The starting design was a nanobody set against an N-acetyltransferase from Micrococcaceae, with both its framework and its CDR loops in contact.

Target sequence: MSEDASTNVSMARRDDRKHYEGLVGVEPAVTITYLERPESVDFLHTETVEKFQGQGLATKLALFALADAVNRGKRIIPHCAFVADIVSSREEYEGKVDWPGTGA

Starting nanobody: QVKLQQSGGGLVQPGGSLRLSCAASESISNIHLKGWYRQAPGNQRELVATIARNGRTDYADSVKGRFTISRDNAKNTVYLQMNNLEPGDTAVYYCNLFARVSPPGTGQYWGQGTQVTVSS

Structure prediction before any mutation:
């Protein structure tokens, strides 16, 4: 564990901007764009700032965002591949995911 | 695969208006979610607006009341009407479609980007 800037990561939901965000210090590093519905959250797009790539920040933010959505009683609709891969590989999301396009 | 061609950007003064267009190579009437994102220099791409298959719209707070997303299924085109533009709206705008989602990530399509510049 380093005491460097990489340990100063904060994560939050910004509904005014329709994304979850991860900051290193005060610098934006990663976002996951979403839409909130009464019963679900659509996860649309994940993006990591180039200089912060390769540090696991997108995974940390995705786990934070998924936990937040589940704790608020929401079903997960993963449009973006990154979030989809995470939820498909973890048992704790089984039964909580609605795959986009299968609701026909 | 769906191909997207964007048009309608440009330079405008604050308070001005632009309409962005995104023409799809095939029918968009059954596409579940259509949207616009934008990216300013040095920033990450952020959501601007979405329109669902059933017509429901959603907007980022910063554009509510100023921007309107719409579609014309007969022309396979999604629009973003931008009114009362501010310098903070300066960005490259991208249209995005989620047509089909199994397997995940295979139904997402992006336009090439359209520059919008708002300067006094």
């Amino acid at each position: 564990m380093s005491e460097d800037a990489s340990t100063n990561v904060s994560m939050a939901r910004r509904d005014d901007r329709k994304h979850y965000e991860g900051l290193v210090g005060v610098e934006p590093a990663v976002t996951i764009t979403y839409l909130e519905r009464p019963e679900s959250v659509d996860f649309l797009h994940t993006e990591t700032v180039e200089k912060f790539q390769g540090q696991g920040l997108a995974t940390k933010l995705a786990l934070f965002a998924l936990a937040d959505a589940v704790n608020r009683g929401k079903r997960i609709i993963p449009h973006c591949a990154f979030v989809a891969d995470i939820v498909s590989s973890r048992e704790e999301y089984e039964g909580k995911v609605d795959w986009p396009g299968t609701g026909a | 695969q769906v191909k997207l061609q964007q048009s309608g950007g440009g330079l405008v003064q604050p308070g001005g208006s632009l309409r962005l267009s995104c023409a799809a190579s095939e029918s968009i009437s059954n596409i579940h979610l259509k949207g616009w994102y934008r990216q300013a220099p040095g920033n990450q791409r952020e959501l601007v607006a979405t329109i669902a298959r059933n017509g429901r719209t959603d907007y980022a707070d910063s554009v509510k009341g100023r921007f309107t997303i719409s579609r014309d299924n007969a022309k396979n085109t999604v629009y973003l009407q931008m009114n009362n533009l501010e310098p903070g709206d300066t960005a490259v705008y991208y249209c995005n479609l989620f047509a089909r989602v199994s397997p995940p990530g295979t139904g997402q399509y992006w336009g090439q980007g359209t520059q919008v510049t708002v300067s006094s």

Numbering runs sequentially along each chain rather than by an antibody scheme. All structures and binding effects here are model predictions, and experiments might show otherwise.

The nanobody's L33, Y37, L47 and T50 covered target strands bearing T33, L35, L44 and H45, while its CDR3 reached toward the target's H79, W99 and P100. Binder E46 and D58 formed salt bridges with target R17 and R37, respectively. Every swap below is in the binder.

The first mutant, D58V, replaced the CDR2 aspartate that packed on target L35 and paired with target R37. Introducing it gave looser predicted binding. The model could not place the binder reliably, perhaps because valine offers the arginine no countercharge.

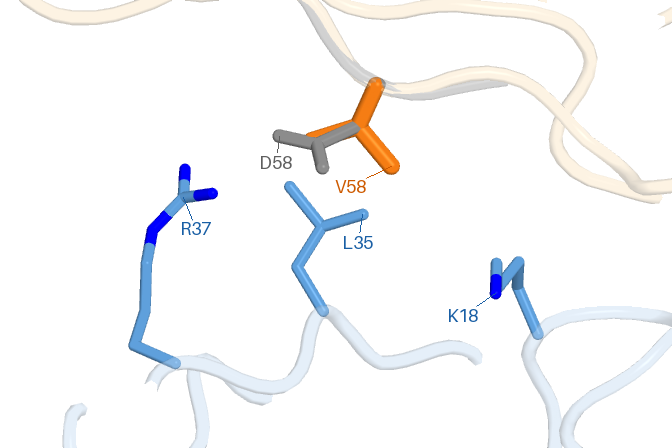
D58V overlaid on the earlier pose near target K18, L35 and R37, with the old side chain gray, the new one orange and target residues blue. In every panel, a dashed line is a polar contact in that particular model; the text goes by what most predictions agree on, which may be fewer bonds.

L33V/D58L/F98Y/G105I changed the same aspartate along with L33, which touched target L35 and L44, F98, which touched target L44 and H79, and G105, which grazed target H79 and A81. In the model, the set seemed to hurt binding badly. No dependable pose emerged, and the salt bridge was only one possible casualty.

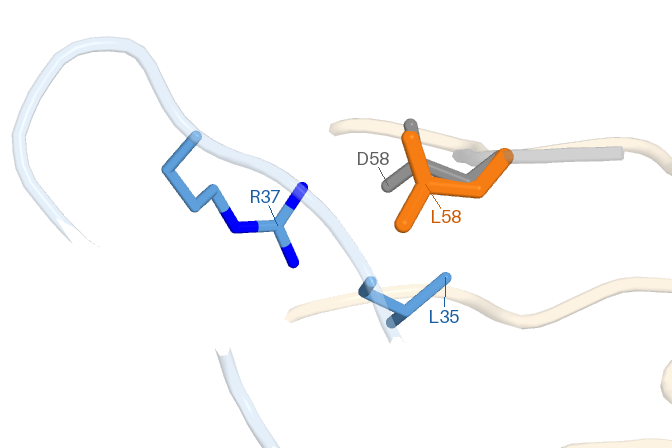
D58L overlaid on the earlier pose beside target L35 and R37.

R56N replaced a CDR2 arginine lying against target R37, positive charge beside positive charge. It did essentially nothing to predicted binding and was not kept. The asparagine made no lasting contact, so lost packing may have offset any relief from repulsion.

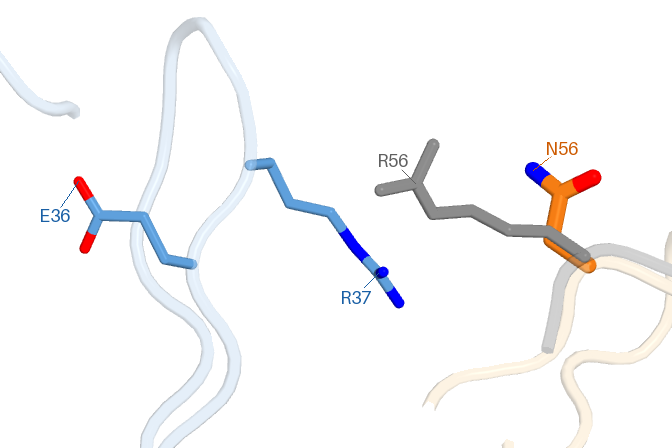
R56N beside target E36 and R37.

L33Y put a longer, aromatic side chain where the CDR1 leucine met target L35 and L44. With it included, the binder was predicted to outbind the start, and it became the best design so far. Tyrosine kept both contacts, reached target D42 and H79, and hydrogen-bonded to target R37 and D42. Binder L47 and T50 slipped off target L35, but a ring that covers leucines while presenting a hydroxyl to charged neighbors probably more than compensated.

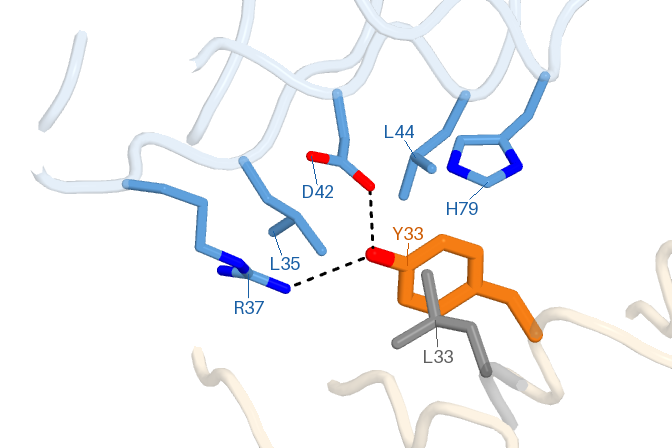
L33Y among target L35, R37, D42, L44 and H79.

Y33Q/R53V/D58Y/Y59F altered that tyrosine, the aspartate paired with target R37, and R53 and Y59, which brushed target G101 and K18, respectively. This mutant was expected to lose much of its affinity. Its placement was uncertain, plausibly because both polar partners of target R37 changed at once.

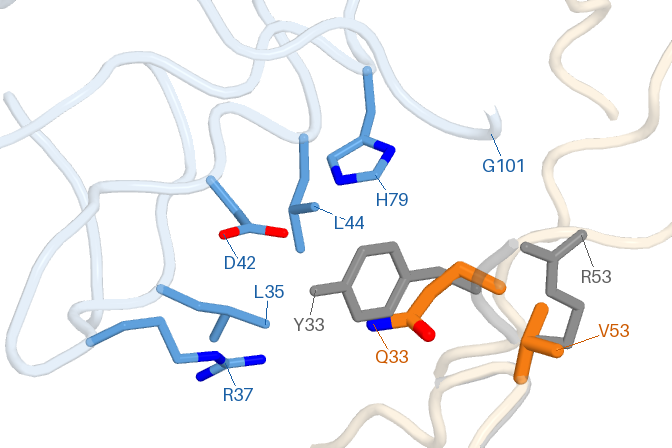
Y33Q and R53V overlaid on the earlier pose near target L35, R37, D42, L44, H79 and G101.

T106V exchanged a hydroxyl for a methyl in a CDR3 residue resting on A81, in a target helix. The result was far looser predicted binding. No trustworthy pose remained, and the threonine's modest contact did not explain so large a drop.

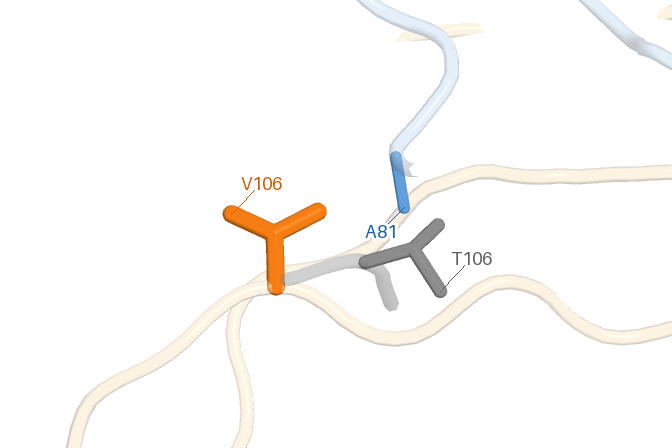
T106V overlaid on the earlier pose beside target A81.

Y33F removed just the hydroxyl from the tyrosine bonded to target R37 and D42. It appeared to hurt modelled binding severely. The binder had no well-defined position, suggesting that an aromatic ring here needed those hydrogen bonds.

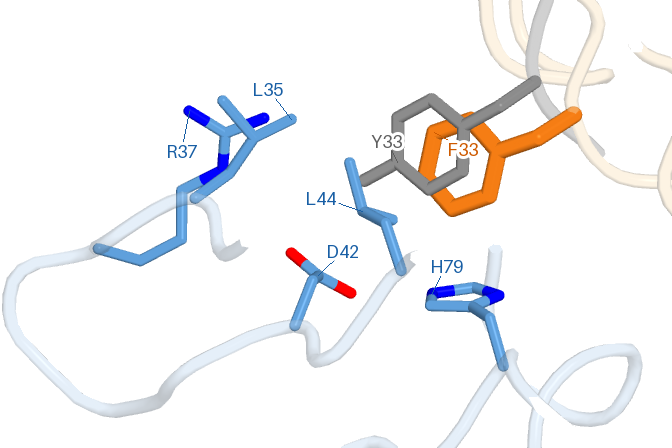
Y33F with target L35, R37, D42, L44 and H79.

R56W placed a large ring where the arginine leaned on target R37. It reduced predicted binding sharply. Tryptophan packed against target L35 and R37, and binder T50 regained target L35, but binder R45 lost its packing and salt bridge with target E47. The bulk may have disturbed the fit farther along the interface.

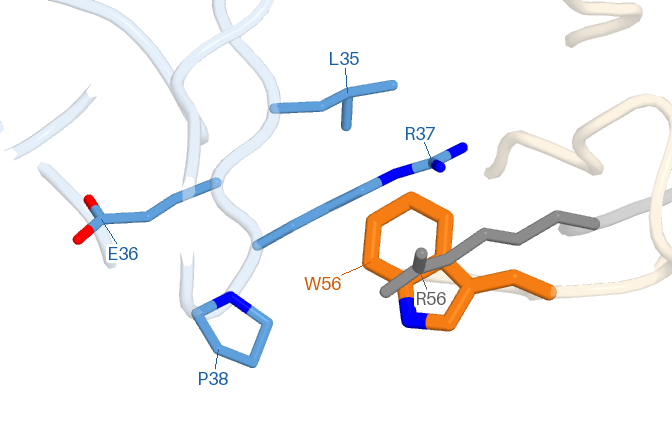
R56W with target L35, E36, R37 and P38.

H32T/R100Q/P103V/T106S changed H32, then on target H79 and P100, R100, which skimmed target P100 and G101, P103 on target W99, and T106 on target A81. With these included, the binder was predicted to fall far short of the best design so far. The pose was unresolved, and no single swap could be blamed.

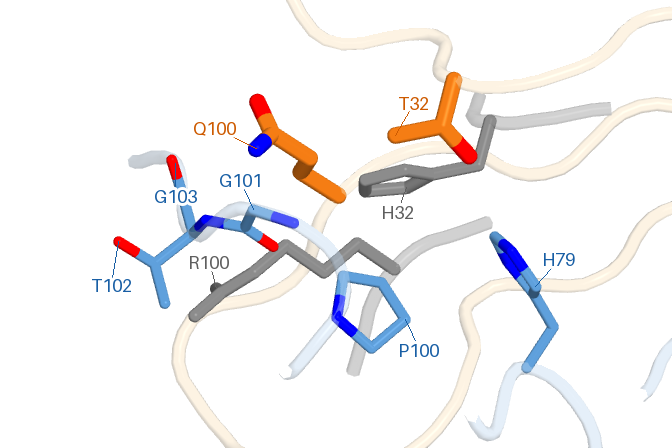
R100Q and H32T near target H79, P100, G101, T102 and G103.

Y33L/R56G/F98L/Q108D replaced the tyrosine bonded to target R37 and D42, the arginine beside target R37, the phenylalanine on target H79, and a glutamine hydrogen-bonded to target H45. The mutant was expected to lose affinity heavily. It found no convincing pose. Leucine at 33 had held one in the starting design, so the other swaps probably contributed.

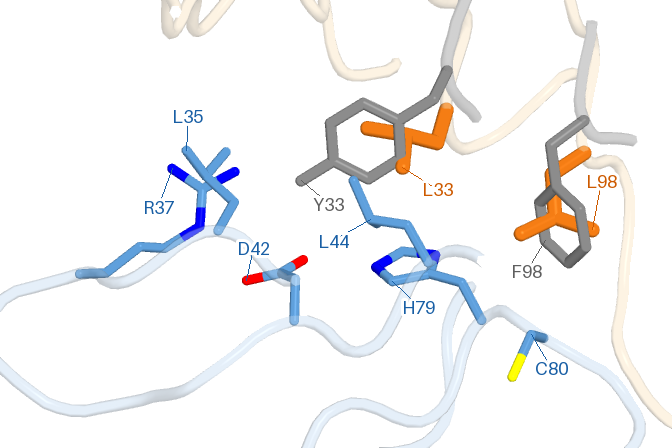
Y33L and F98L near target L35, R37, D42, L44, H79 and C80.

F98N put a small amide in place of the CDR3 ring on target H79. Introducing it gave tighter predicted binding, and it was carried forward with L33Y. Asparagine still touched target H79 and added a hydrogen bond to the backbone of target L44, while binder T50 returned to target L35. That strand backbone apparently offered a polar partner that phenylalanine could not use.

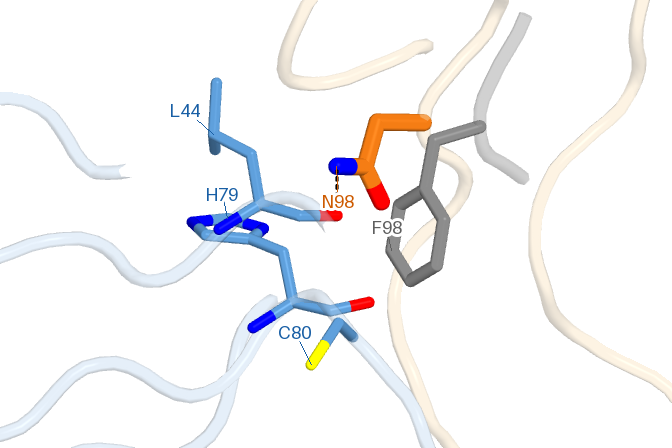
F98N with target L44, H79 and C80.

Y33W enlarged the ring lying among target L35, R37, D42, L44 and H79. In the model, it seemed to damage binding greatly. No reliable pose was found; tryptophan probably could not reproduce the tyrosine's fit or hydroxyl bonds.

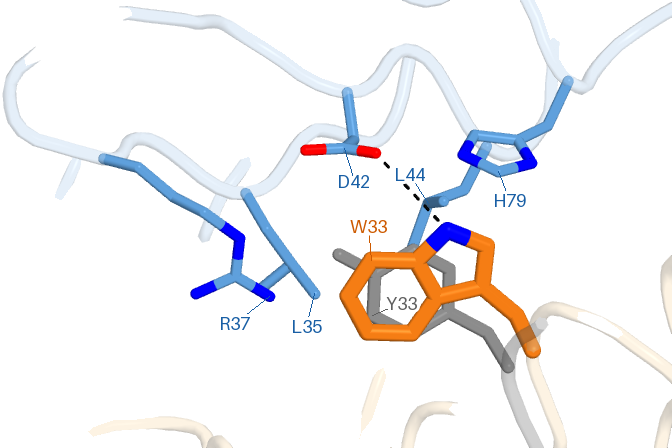
Y33W with target L35, R37, D42, L44 and H79.

Y33F/T50Q/R100L/Q108D changed the same tyrosine plus T50 on target L35, R100 on target P100 and G101, and Q108 on target H45. Together they cut predicted binding steeply. The binder's position was unclear, and Y33F might have been enough, given its earlier result alone.

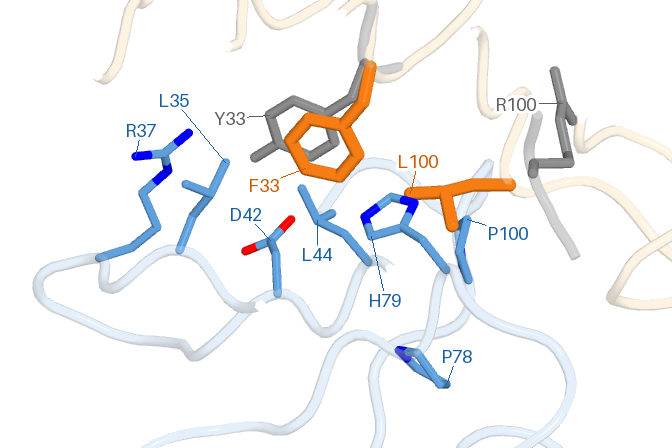
Y33F and R100L overlaid on the earlier pose near target L35, R37, D42, L44, P78, H79 and P100.

R100L by itself replaced the CDR3 arginine against target P100 and G101. With it, the binder was predicted to trail the best design so far by a wide margin. Leucine packed on target H79 instead and the pose shifted. Binder H32 left target P100, and both the packing of binder Y37 and the hydrogen bond of binder Q108 with target H45 were lost. The arginine may have helped hold the binder in register.

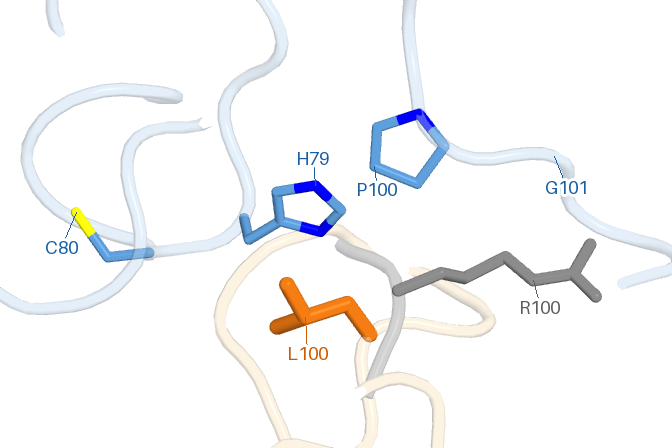
R100L with target H79, C80, P100 and G101.

G105P changed a CDR3 glycine that by then had no persistent target contact. The mutant was predicted to gain affinity and became the best design so far. Proline only grazed target A81, so contacts explained little; it may have stiffened the loop in a useful shape.

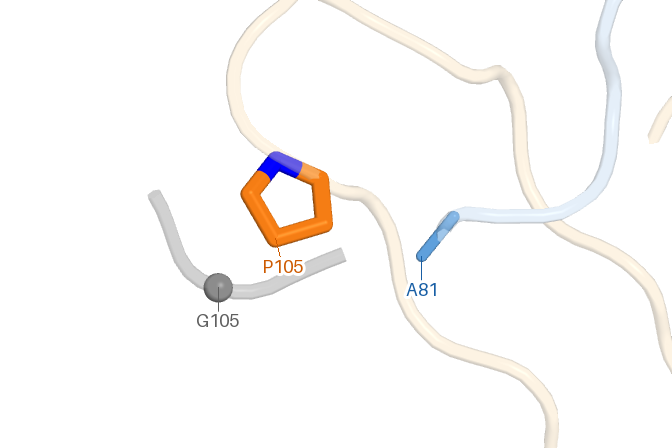
G105P beside target A81, with the old binder overlaid on the new pose.

K34R/N54G/Y59F/T106V changed K34 and N54, neither steadily touching the target, and Y59 and T106, lightly touching target K18 and H79, respectively. Introducing them tightened predicted binding, and all were kept. Binder R34 and G54 stayed clear of the target and F59 remained marginal, but V106 packed on target H79, C80 and P100. Binder N98 gained packing on target L44 and a hydrogen bond to the target H79 backbone, and binder Q108 bonded to the target L44 backbone. T106V alone had fared badly before F98N and G105P, so its effect probably depended on context, and no swap could be credited individually.

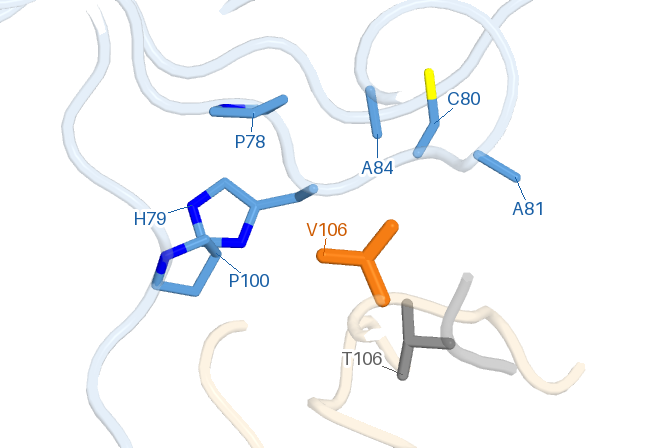
T106V with target P78, H79, C80, A81, A84 and P100.

H32N shrank a CDR1 histidine that touched target H79, P100 and G101 and hydrogen-bonded to the target G101 backbone. It seemed neutral for predicted binding and was not adopted. Asparagine preserved that bond and the target H79 contact, suggesting the ring's other packing was dispensable.

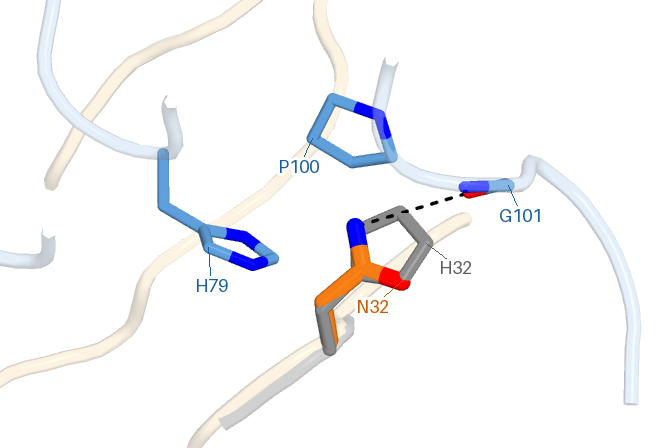
H32N with target H79, P100 and G101.

D58E lengthened the acid that packed on target L35 and paired with target R37. It lowered predicted binding greatly. Glutamate stayed on target L35 but lost the salt bridge, while binder R45 lost packing on target E47 and binder N98 its bond to the target H79 backbone. The right charge was apparently not enough without the right reach.

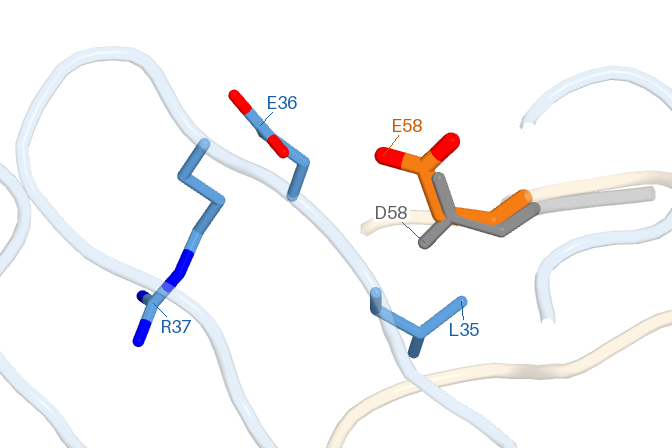
D58E with target L35, E36 and R37.

The best design overall carried L33Y/K34R/N54G/Y59F/F98N/G105P/T106V. It was predicted to bind far better than the start, with a confidently modelled interface.

Final nanobody: QVKLQQSGGGLVQPGGSLRLSCAASESISNIHYRGWYRQAPGNQRELVATIARGGRTDFADSVKGRFTISRDNAKNTVYLQMNNLEPGDTAVYYCNLNARVSPPPVGQYWGQGTQVTVSS

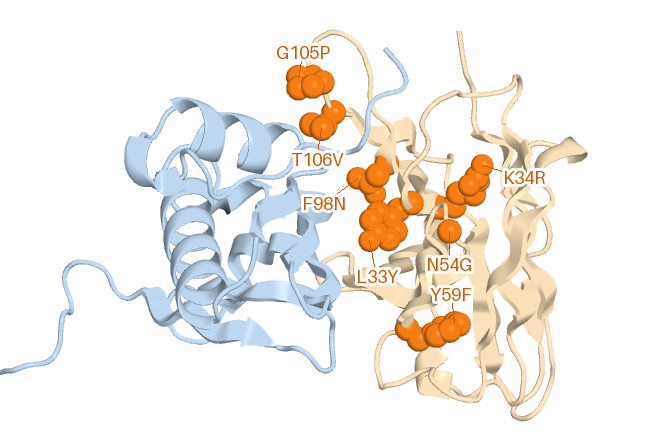
The final complex, with the target pale blue, the binder pale orange and side chains that differ from the start as orange spheres.

On this target, the predictions favor a binder that covers the target's L35 and L44 while satisfying the polar groups around them. That means tyrosine at binder 33 for target R37 and D42, aspartate at binder 58 for target R37, and asparagine at binder 98 for the backbone of target L44 and H79. In CDR3 they favor arginine at 100, proline at 105 and, alongside the other retained swaps, valine at 106 against target H79, C80 and P100. Binder 32 and 56 each tolerated asparagine. Binder Q108 on target H45 and the framework salt bridges, binder R45 to target E47 and binder E46 to target R17, also supported the final interface, though none was changed in isolation. The predictions argue against other aromatics at binder 33, a longer or uncharged residue at 58, tryptophan at 56 and leucine at 100.